# Reviewing changes to a nanobody against UPF0235 protein ENT25_14360

The target is UPF0235 protein ENT25_14360 from a Desulfobacterales bacterium: METEALIRVKVTPRSSKNRIAGKEKGVYRVKVTSAPVEGKANDALIALLAEELGVPKRDIEVVSGKTGRLKRVRIRGMSEVAVTQVLDAKSQEQKARS

The starting nanobody, numbered sequentially rather than by an antibody scheme, is: QVQLVESGGSLVQPGGSLRLSCAASGRIFSTLFDGWFRQAPGKEREFVAAIIWRSGYTNYADSAKGRFTLSRDNTKNTVYLQMNSLKPDDTAVYYCAAEAIYEDGSIYVASFYWGQGTQVTVSS

Predicted starting complex, target first:
Amino acid sequence: METEALIRVKVTPRSSKNRIAGKEKGVYRVKVTSAPVEGKANDALIALLAEELGVPKRDIEVVSGKTGRLKRVRIRGMSEVAVTQVLDAKSQEQKARS
Amino acid sequence: QVQLVESGGSLVQPGGSLRLSCAASGRIFSTLFDGWFRQAPGKEREFVAAIIWRSGYTNYADSAKGRFTLSRDNTKNTVYLQMNSLKPDDTAVYYCAAEAIYEDGSIYVASFYWGQGTQVTVSS
């Protein structure tokens, strides 16, 4: 059974820590420590999502917005419902700590 | 339809252990996702642990790493969360969640399900 998710993220580079920082209007705010060089930011985003979701990096692809902060990301092997349940909970952990 | 029922929540002392169970019922064809979340009073629900069955990867929240272990008994359609070295901060209602494909007449349907919750209290 093949499943996949498509999510939208907005990436902020040069942050102090890699993390899922929140969600606004259906877009996840993601902070990465990498420099704002497109290849490094995309690699950092993929690595973070792989870790947070438990999905191999090879199953995560930036499918649009490779040069911009607003990106569409495909995740194979996990449904969109499951991805959003995990990421929403992680986004709310950041909010509750404030 | 599929139903998830958690059990095993209890009052334990700090440093103690608990094993939570999440039993799934219904005509399940396959399971795509199993996870545990928790919610303490006055706080938002937070992620604890999950496994993505396609990859076999297990993912734990930082607060759970090294202390909690997720496992499954496929013959019973039951997922377990073994919780060791429990701390007062682990006090919460624990919810299991699953995405499963079930048989609905002559078709297969994928849906995401939540259990009702089981209370874990860690107190001296």

All structures and changes in binding described here are predicted, not measured.

## Step 1: Phe33→Val

Binder Phe33, in CDR1, rests against target Met78, Ala82 and Val86. Phe33→Val appears strongly detrimental to predicted binding. No reliable complex emerges, and valine is probably too short to cover this nonpolar patch.

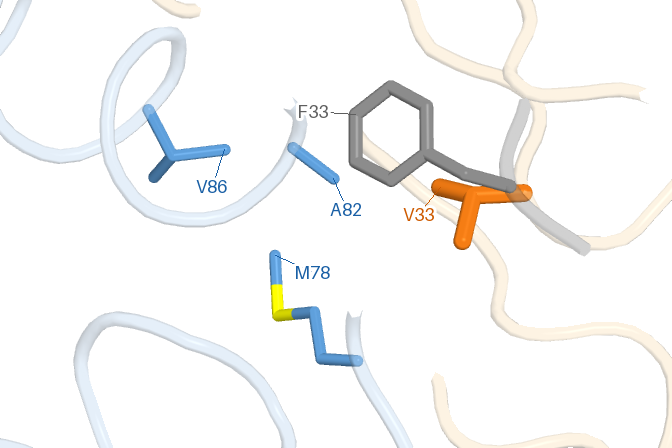
Phe33→Val is overlaid on the earlier pose near target Met78, Ala82 and Val86, with the old side chain gray, the new one orange and target residues blue. Each close-up shows one of several predicted models, with close polar atoms joined by dashes; the text follows the consensus of the predictions, so the two can differ.

## Step 2: Glu99→Tyr and Ile101→Leu

In CDR3, Glu99 hydrogen-bonds to target Ser79, and Ile101 touches target Met1. With the incumbent, still the starting design, as the baseline, the pair sharply lowers predicted affinity. The pose is uncertain. Losing the carboxylate's hydrogen bond could be responsible, but neither change is tested alone.

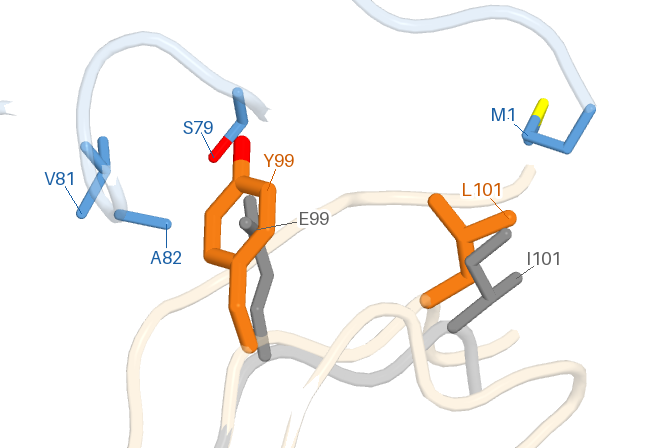
Glu99→Tyr and Ile101→Leu are overlaid on the earlier pose near target Met1 and Ser79.

## Step 3: Leu32→Ile

Leu32, in CDR1, only grazes target Thr3. According to the prediction, Leu32→Ile makes the binder worse at holding the target. The variant has no dependable placement, which so marginal a contact does not explain.

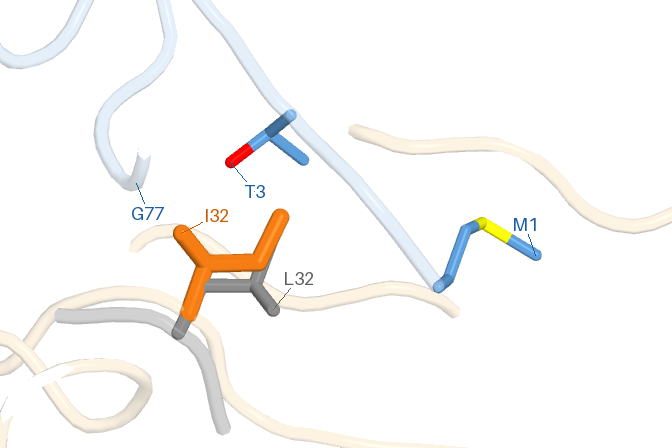
Leu32→Ile is shown with target Met1, Thr3 and Gly77.

## Step 4: Ile52→Tyr

Ile52, in CDR2, lies against target Met78. For this binder, Ile52→Tyr is predicted to help binding, and the variant becomes the incumbent.

Tyrosine keeps that contact, reaches target Val55 and hydrogen-bonds to the backbone of target Leu53. A larger ring with a polar tip seems to suit this mix of nonpolar side chains and accessible backbone. Binder Tyr57 and Asn59 also gain hydrogen bonds, although binder Arg54 loses its salt bridges and Phe33 leaves target Met78.

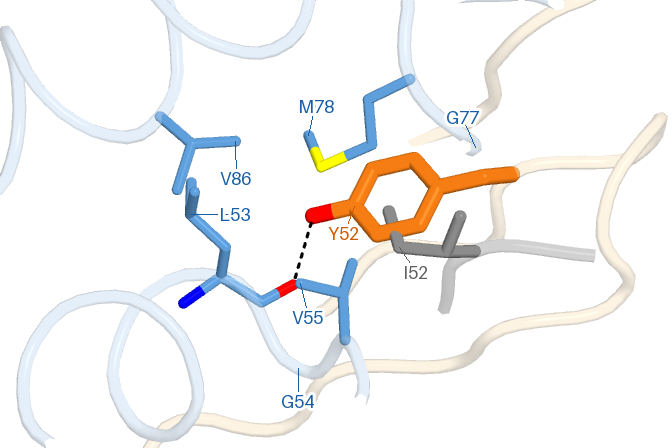
Ile52→Tyr is shown with target Leu53, Val55 and Met78.

## Step 5: Arg54→Ser and Phe112→Tyr

Binder Arg54, in CDR2, now just brushes target Thr3, while Phe112, in CDR3, meets Val81 and Gln85 on a target helix. Should both changes be made, recognition of the target is expected to deteriorate greatly. No clear pose forms. The added hydroxyl may fit poorly against the helix, or the arginine may matter more than its contacts suggest.

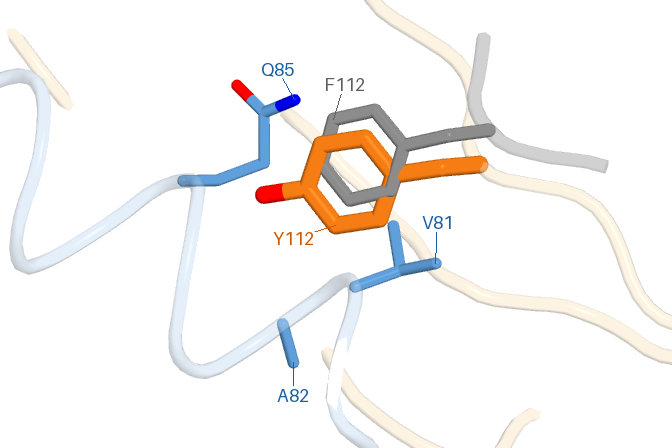
Phe112→Tyr is shown with target Val81, Ala82 and Gln85.

## Step 6: Asn59→Met, Glu99→Gly and Phe112→Asn

Binder Asn59, in CDR2, hydrogen-bonds to the backbone of target Glu52 and Leu53. Glu99 bonds to target Ser79, and Phe112 covers target Val81 and Gln85. The modelled interaction between the target and this variant suffers badly. It finds no settled position, plausibly because polar anchors and an aromatic contact disappear together.

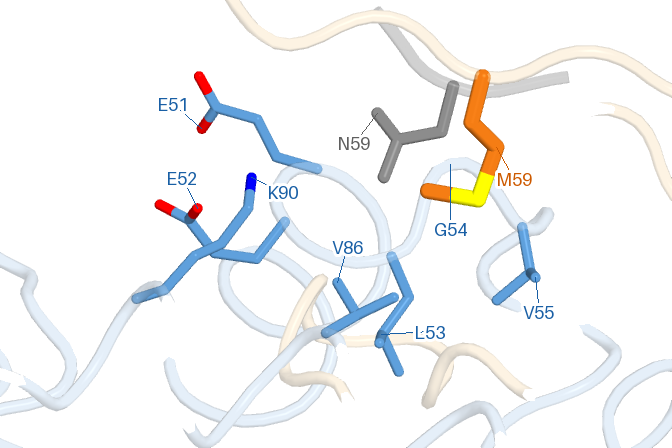
Asn59→Met is overlaid on the earlier pose near target Glu52, Leu53 and Gly54.

## Step 7: Phe33→Leu and Tyr57→Asn

Phe33 contacts target Ala82 and Val86. Tyr57, in CDR2, lies along target Val55 and Pro56 and hydrogen-bonds to target Asp59. The pair appears highly detrimental to computed binding. The complex is poorly defined, perhaps because both replacements offer less surface than the rings they displace.

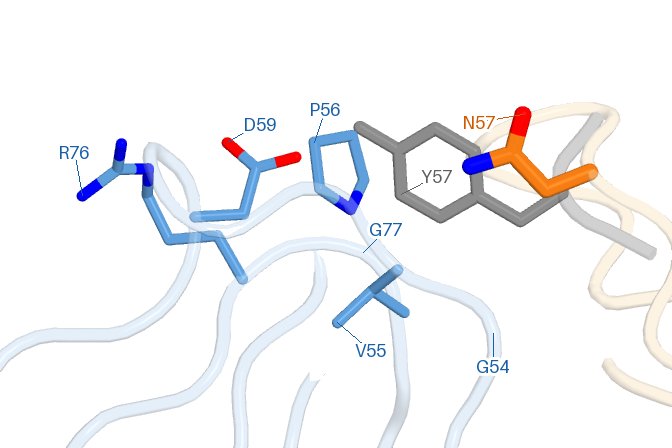
Tyr57→Asn is overlaid on the earlier pose near target Val55, Pro56 and Asp59.

## Step 8: Phe33→Val, Asn59→Tyr and Phe112→Val

Both phenylalanines lean on the target helix carrying Val81 and Val86, while binder Asn59 bonds to the backbone of target Glu52 and Leu53. Relative to the incumbent, these changes lower predicted affinity steeply. No trustworthy pose remains. Valine at 33 may be enough to cause this, given step 1, so little is learned about the other two.

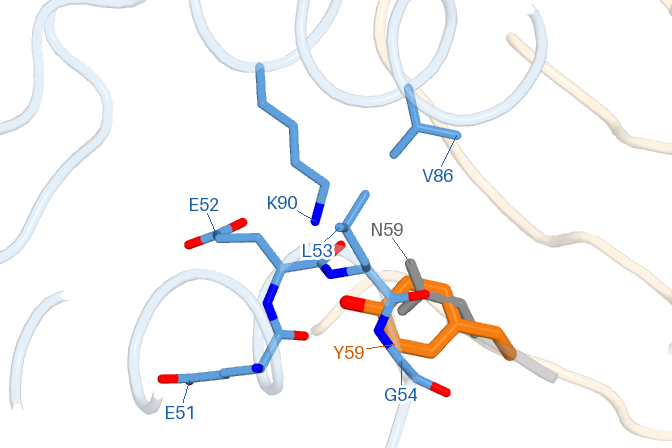
Asn59→Tyr is overlaid on the earlier pose near target Glu52, Leu53 and Lys90.

## Step 9: Tyr57→Leu

Binder Tyr57 touches target Val55 and Pro56, and hydrogen-bonds to target Asp59. According to the prediction, Tyr57→Leu leaves the binder worse at holding the target.

The pose shifts, and leucine meets target Gly54 and Val55 but neither Pro56 nor Asp59. Binder Tyr52 and Asn59 also lose their bonds to the backbone of target Leu53. Despite gains elsewhere, the ring probably seats CDR2 better on this target loop.

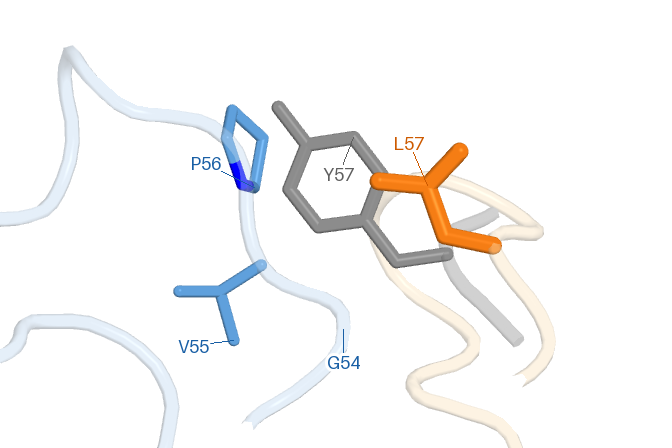
Tyr57→Leu is shown with target Gly54, Val55 and Pro56, with the old binder overlaid on the new pose.

## Step 10: Leu32→Gln and Glu99→Asp

Leu32 has no consistent partner on the target, and Glu99 hydrogen-bonds to target Ser79. For this binder, the pair is predicted to help binding, and both changes enter the incumbent.

Gln32 hydrogen-bonds to the side chain and backbone of target Thr3, and touches target Glu2 and Gly77. Asp99 likewise bonds to both parts of target Ser79 and nestles against target Ala82. An amide and a shorter acid seem well matched to these polar loops, though their contributions cannot be separated. The pose shifts, costing binder Tyr52 its bond to target Leu53 and Tyr57 its bond to target Asp59.

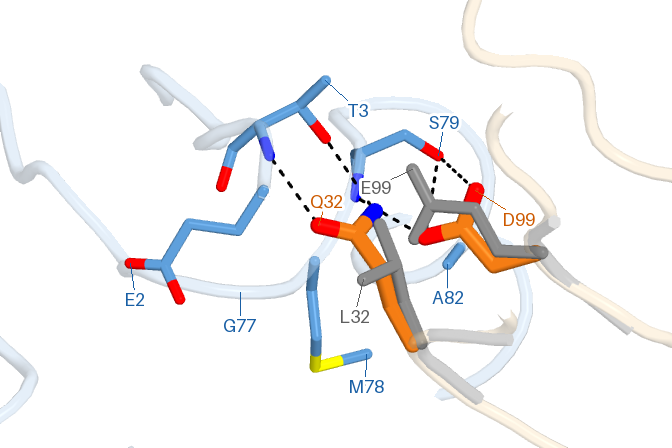
Leu32→Gln and Glu99→Asp are shown with target Thr3, Ser79 and Ala82, with the old binder overlaid on the new pose.

## Step 11: Phe33→Tyr

Phe33 now sits against target Met78 and Val86. Should Phe33→Tyr be made, recognition of the target is predicted to deteriorate sharply. The placement becomes unreliable. In this sequence context, the hydroxyl may be hard to accommodate.

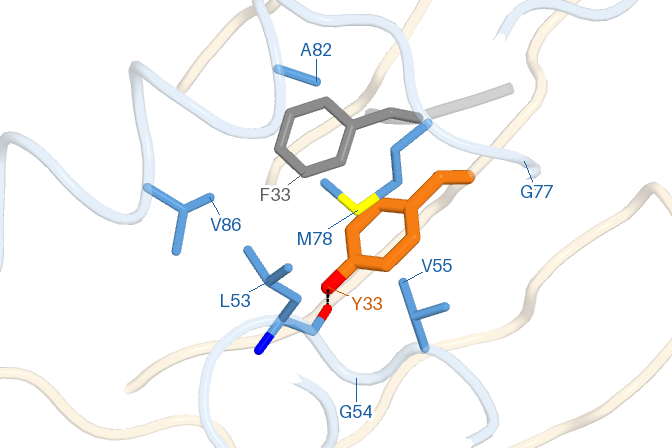
Phe33→Tyr is shown with target Leu53, Met78 and Val86.

## Step 12: Tyr57→Arg, Asn59→Leu and Asp99→Ser

Binder Tyr57 spans target Gly54 to Pro56, Asn59 bonds to the backbone of target Glu52, and Asp99 grips target Ser79. The predicted interaction between the target and this variant suffers heavily. No convincing complex results, possibly because a ring, an amide and a carboxylate all leave sites that suit them.

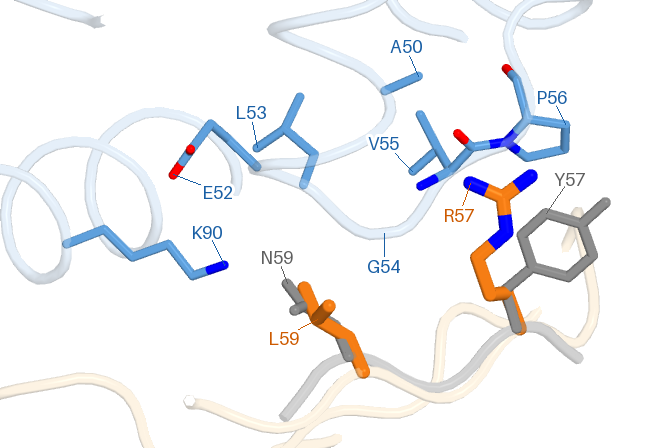
Tyr57→Arg and Asn59→Leu are overlaid on the earlier pose near target Glu52, Gly54 and Pro56.

## Step 13: Phe33→Tyr, Arg54→Gly and Ala110→Arg

Phe33 touches target Met78 and Val86. Binder Arg54 again forms salt bridges with target Glu2 and Asp59, and Ala110, in CDR3, skims target Thr3. The combination appears severely detrimental to modelled binding. The pose is unresolved. Glycine cannot form those bridges, but Phe33→Tyr alone already gives a large drop.

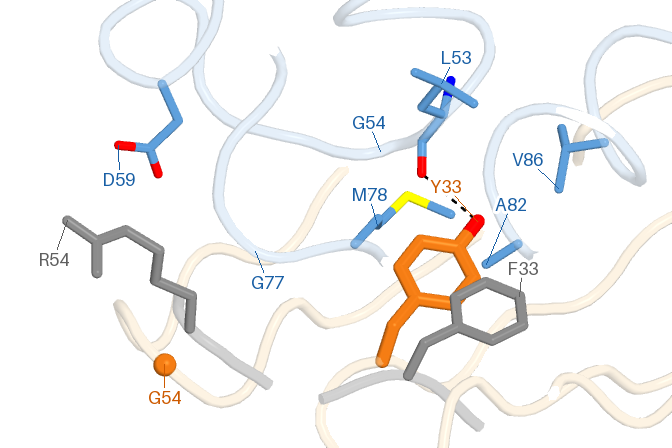
Phe33→Tyr and Arg54→Gly are shown with target Asp59, Met78 and Val86.

## Step 14: Ser30→Asn, Arg54→Gln and Tyr57→Arg

Ser30, in CDR1, hardly reaches target Met1. Binder Arg54 pairs with target Glu2 and Asp59, and Tyr57 lines target Gly54 to Pro56. Against the incumbent, these changes greatly lower computed affinity. The docking is uncertain, and losing the charge at 54 or the ring at 57 could account for that.

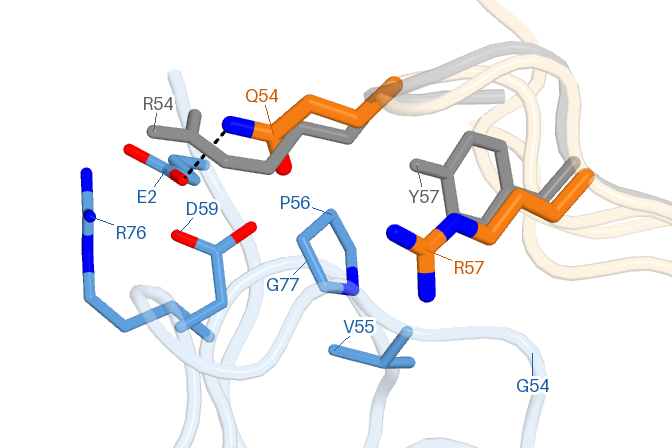
Arg54→Gln and Tyr57→Arg are shown with target Glu2, Pro56 and Asp59.

## Step 15: Arg54→Tyr

Binder Arg54 bridges target Glu2 and Asp59, but also sits near the like charge of target Arg76. According to the prediction, Arg54→Tyr makes the binder much worse at holding the target. No firm pose survives. This isolated change suggests that pairing with the acids outweighs any repulsion.

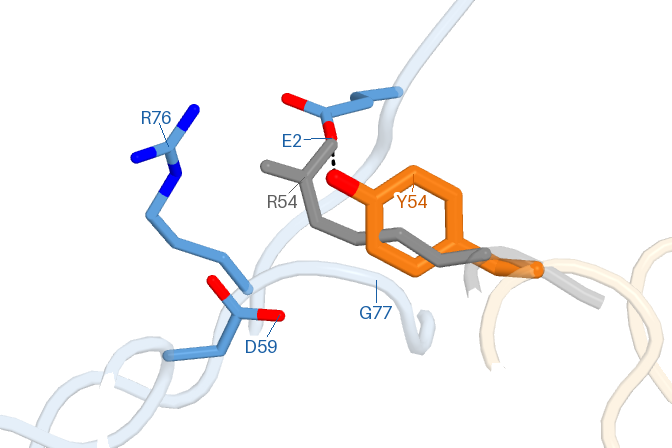
Arg54→Tyr is shown with target Glu2, Asp59 and Arg76.

## Step 16: Tyr52→Asn, Arg54→Leu and Phe112→Tyr

Binder Tyr52 now lies among target Val55, Pro56, Gly77 and Met78, bonding to target Asp59 and the backbone of target Arg76. Binder Arg54 holds its salt bridges, and Phe112 covers target Val81, Ala82 and Gln85. For this binder, the changes are expected to hinder binding greatly. The variant cannot be placed reliably, plausibly because CDR2 gives up both a well-seated ring and its charge pairing.

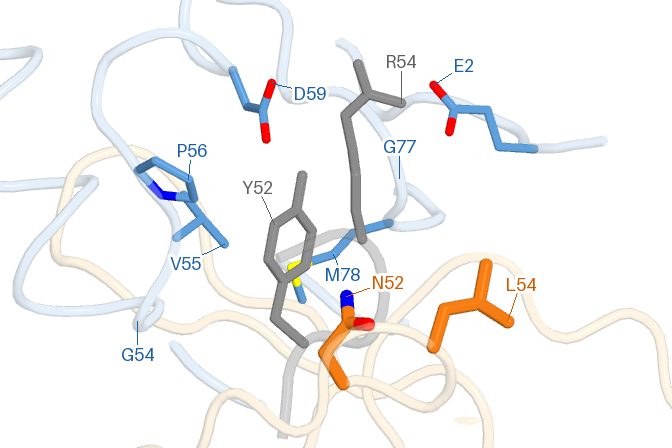
Tyr52→Asn and Arg54→Leu are overlaid on the earlier pose near target Glu2, Asp59 and Met78.

## Step 17: Ser55→Tyr

Binder Ser55, in CDR2, touches target Pro56. Should Ser55→Tyr be made, predicted recognition of the target will deteriorate markedly.

The tyrosine keeps that contact, reaches target Arg58 and hydrogen-bonds to target Asp59. However, binder Tyr52 loses its bond to the backbone of target Arg76, and Gln32 loses target Glu2 and Gly77. The added bulk may unseat more valuable contacts than it makes.

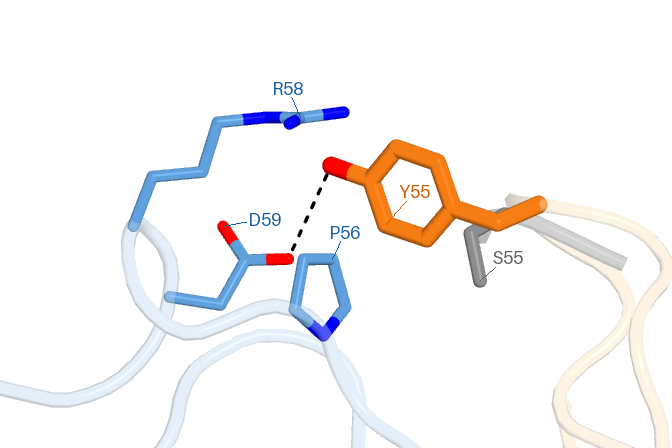
Ser55→Tyr is shown with target Pro56, Arg58 and Asp59.

## Step 18: Phe33→Tyr, Trp53→Arg and Tyr108→Arg

Phe33 rests on target Met78 and Val86. Binder Trp53, in CDR2, makes no lasting target contact, and Tyr108, in CDR3, touches target Met1. The predicted interaction between the target and this variant benefits greatly, and all three changes are kept.

Tyr33 retains the old contacts, adds target Leu53 and hydrogen-bonds to its backbone. Binder Arg53 still has no steady partner, and Arg108 still touches target Met1. Since Phe33→Tyr alone is strongly unfavorable in the same incumbent, the gain seems to need one or both arginines. They might alter loop shape or complement the target's nearby acids, but the contacts do not explain the reversal.

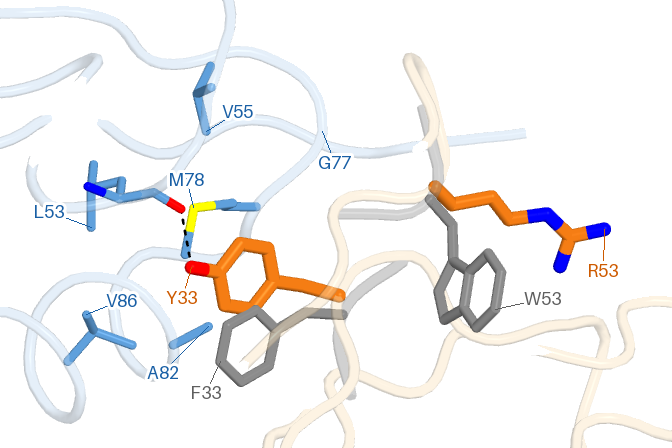
Phe33→Tyr and Trp53→Arg are shown with target Leu53, Met78 and Val86.

## The resulting design

The best design carries Leu32→Gln, Phe33→Tyr, Ile52→Tyr, Trp53→Arg, Glu99→Asp and Tyr108→Arg. It has a confidently modelled interface and is predicted to bind far better than the start.

Its sequence is: QVQLVESGGSLVQPGGSLRLSCAASGRIFSTQYDGWFRQAPGKEREFVAAIYRRSGYTNYADSAKGRFTLSRDNTKNTVYLQMNSLKPDDTAVYYCAADAIYEDGSIRVASFYWGQGTQVTVSS

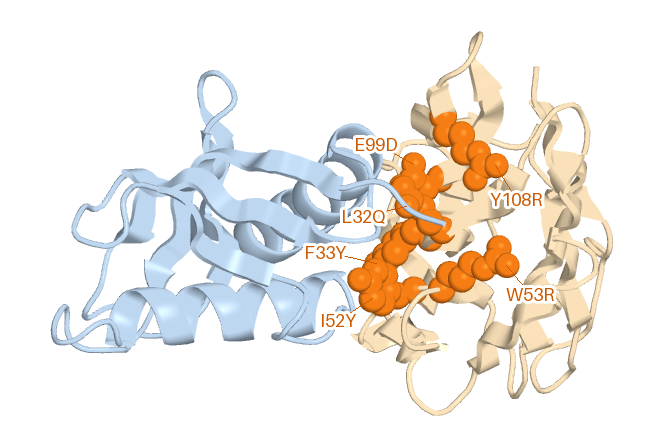
The final complex has the target in pale blue, the binder in pale orange and the side chains that differ from the start as orange spheres.

## What this target wants from a binder

The predictions favor aromatic rings over the target's nonpolar surface: binder position 33 at target Met78 and Val86, Tyr52 between target Val55 and Met78, and Tyr57 at target Pro56. Binder Phe112 and the framework residues Phe37, Phe47 and Trp114 cover the target helix from Val81 to Lys90, though none is tested alone.

Around these rings, the predictions favor matched polar groups. Binder Arg54 pairs with target Glu2 and Asp59, Gln32 with target Thr3, Asp99 with target Ser79, and Asn59 with the backbone of target Glu52. Only the arginine has support from an isolated change.

They disfavor valine at binder position 33, leucine at 57, a bulky ring at 55 and loss of the charge at 54. Tyrosine at 33 is favored only in the design that also has Arg53 and Arg108, so those three are best carried together.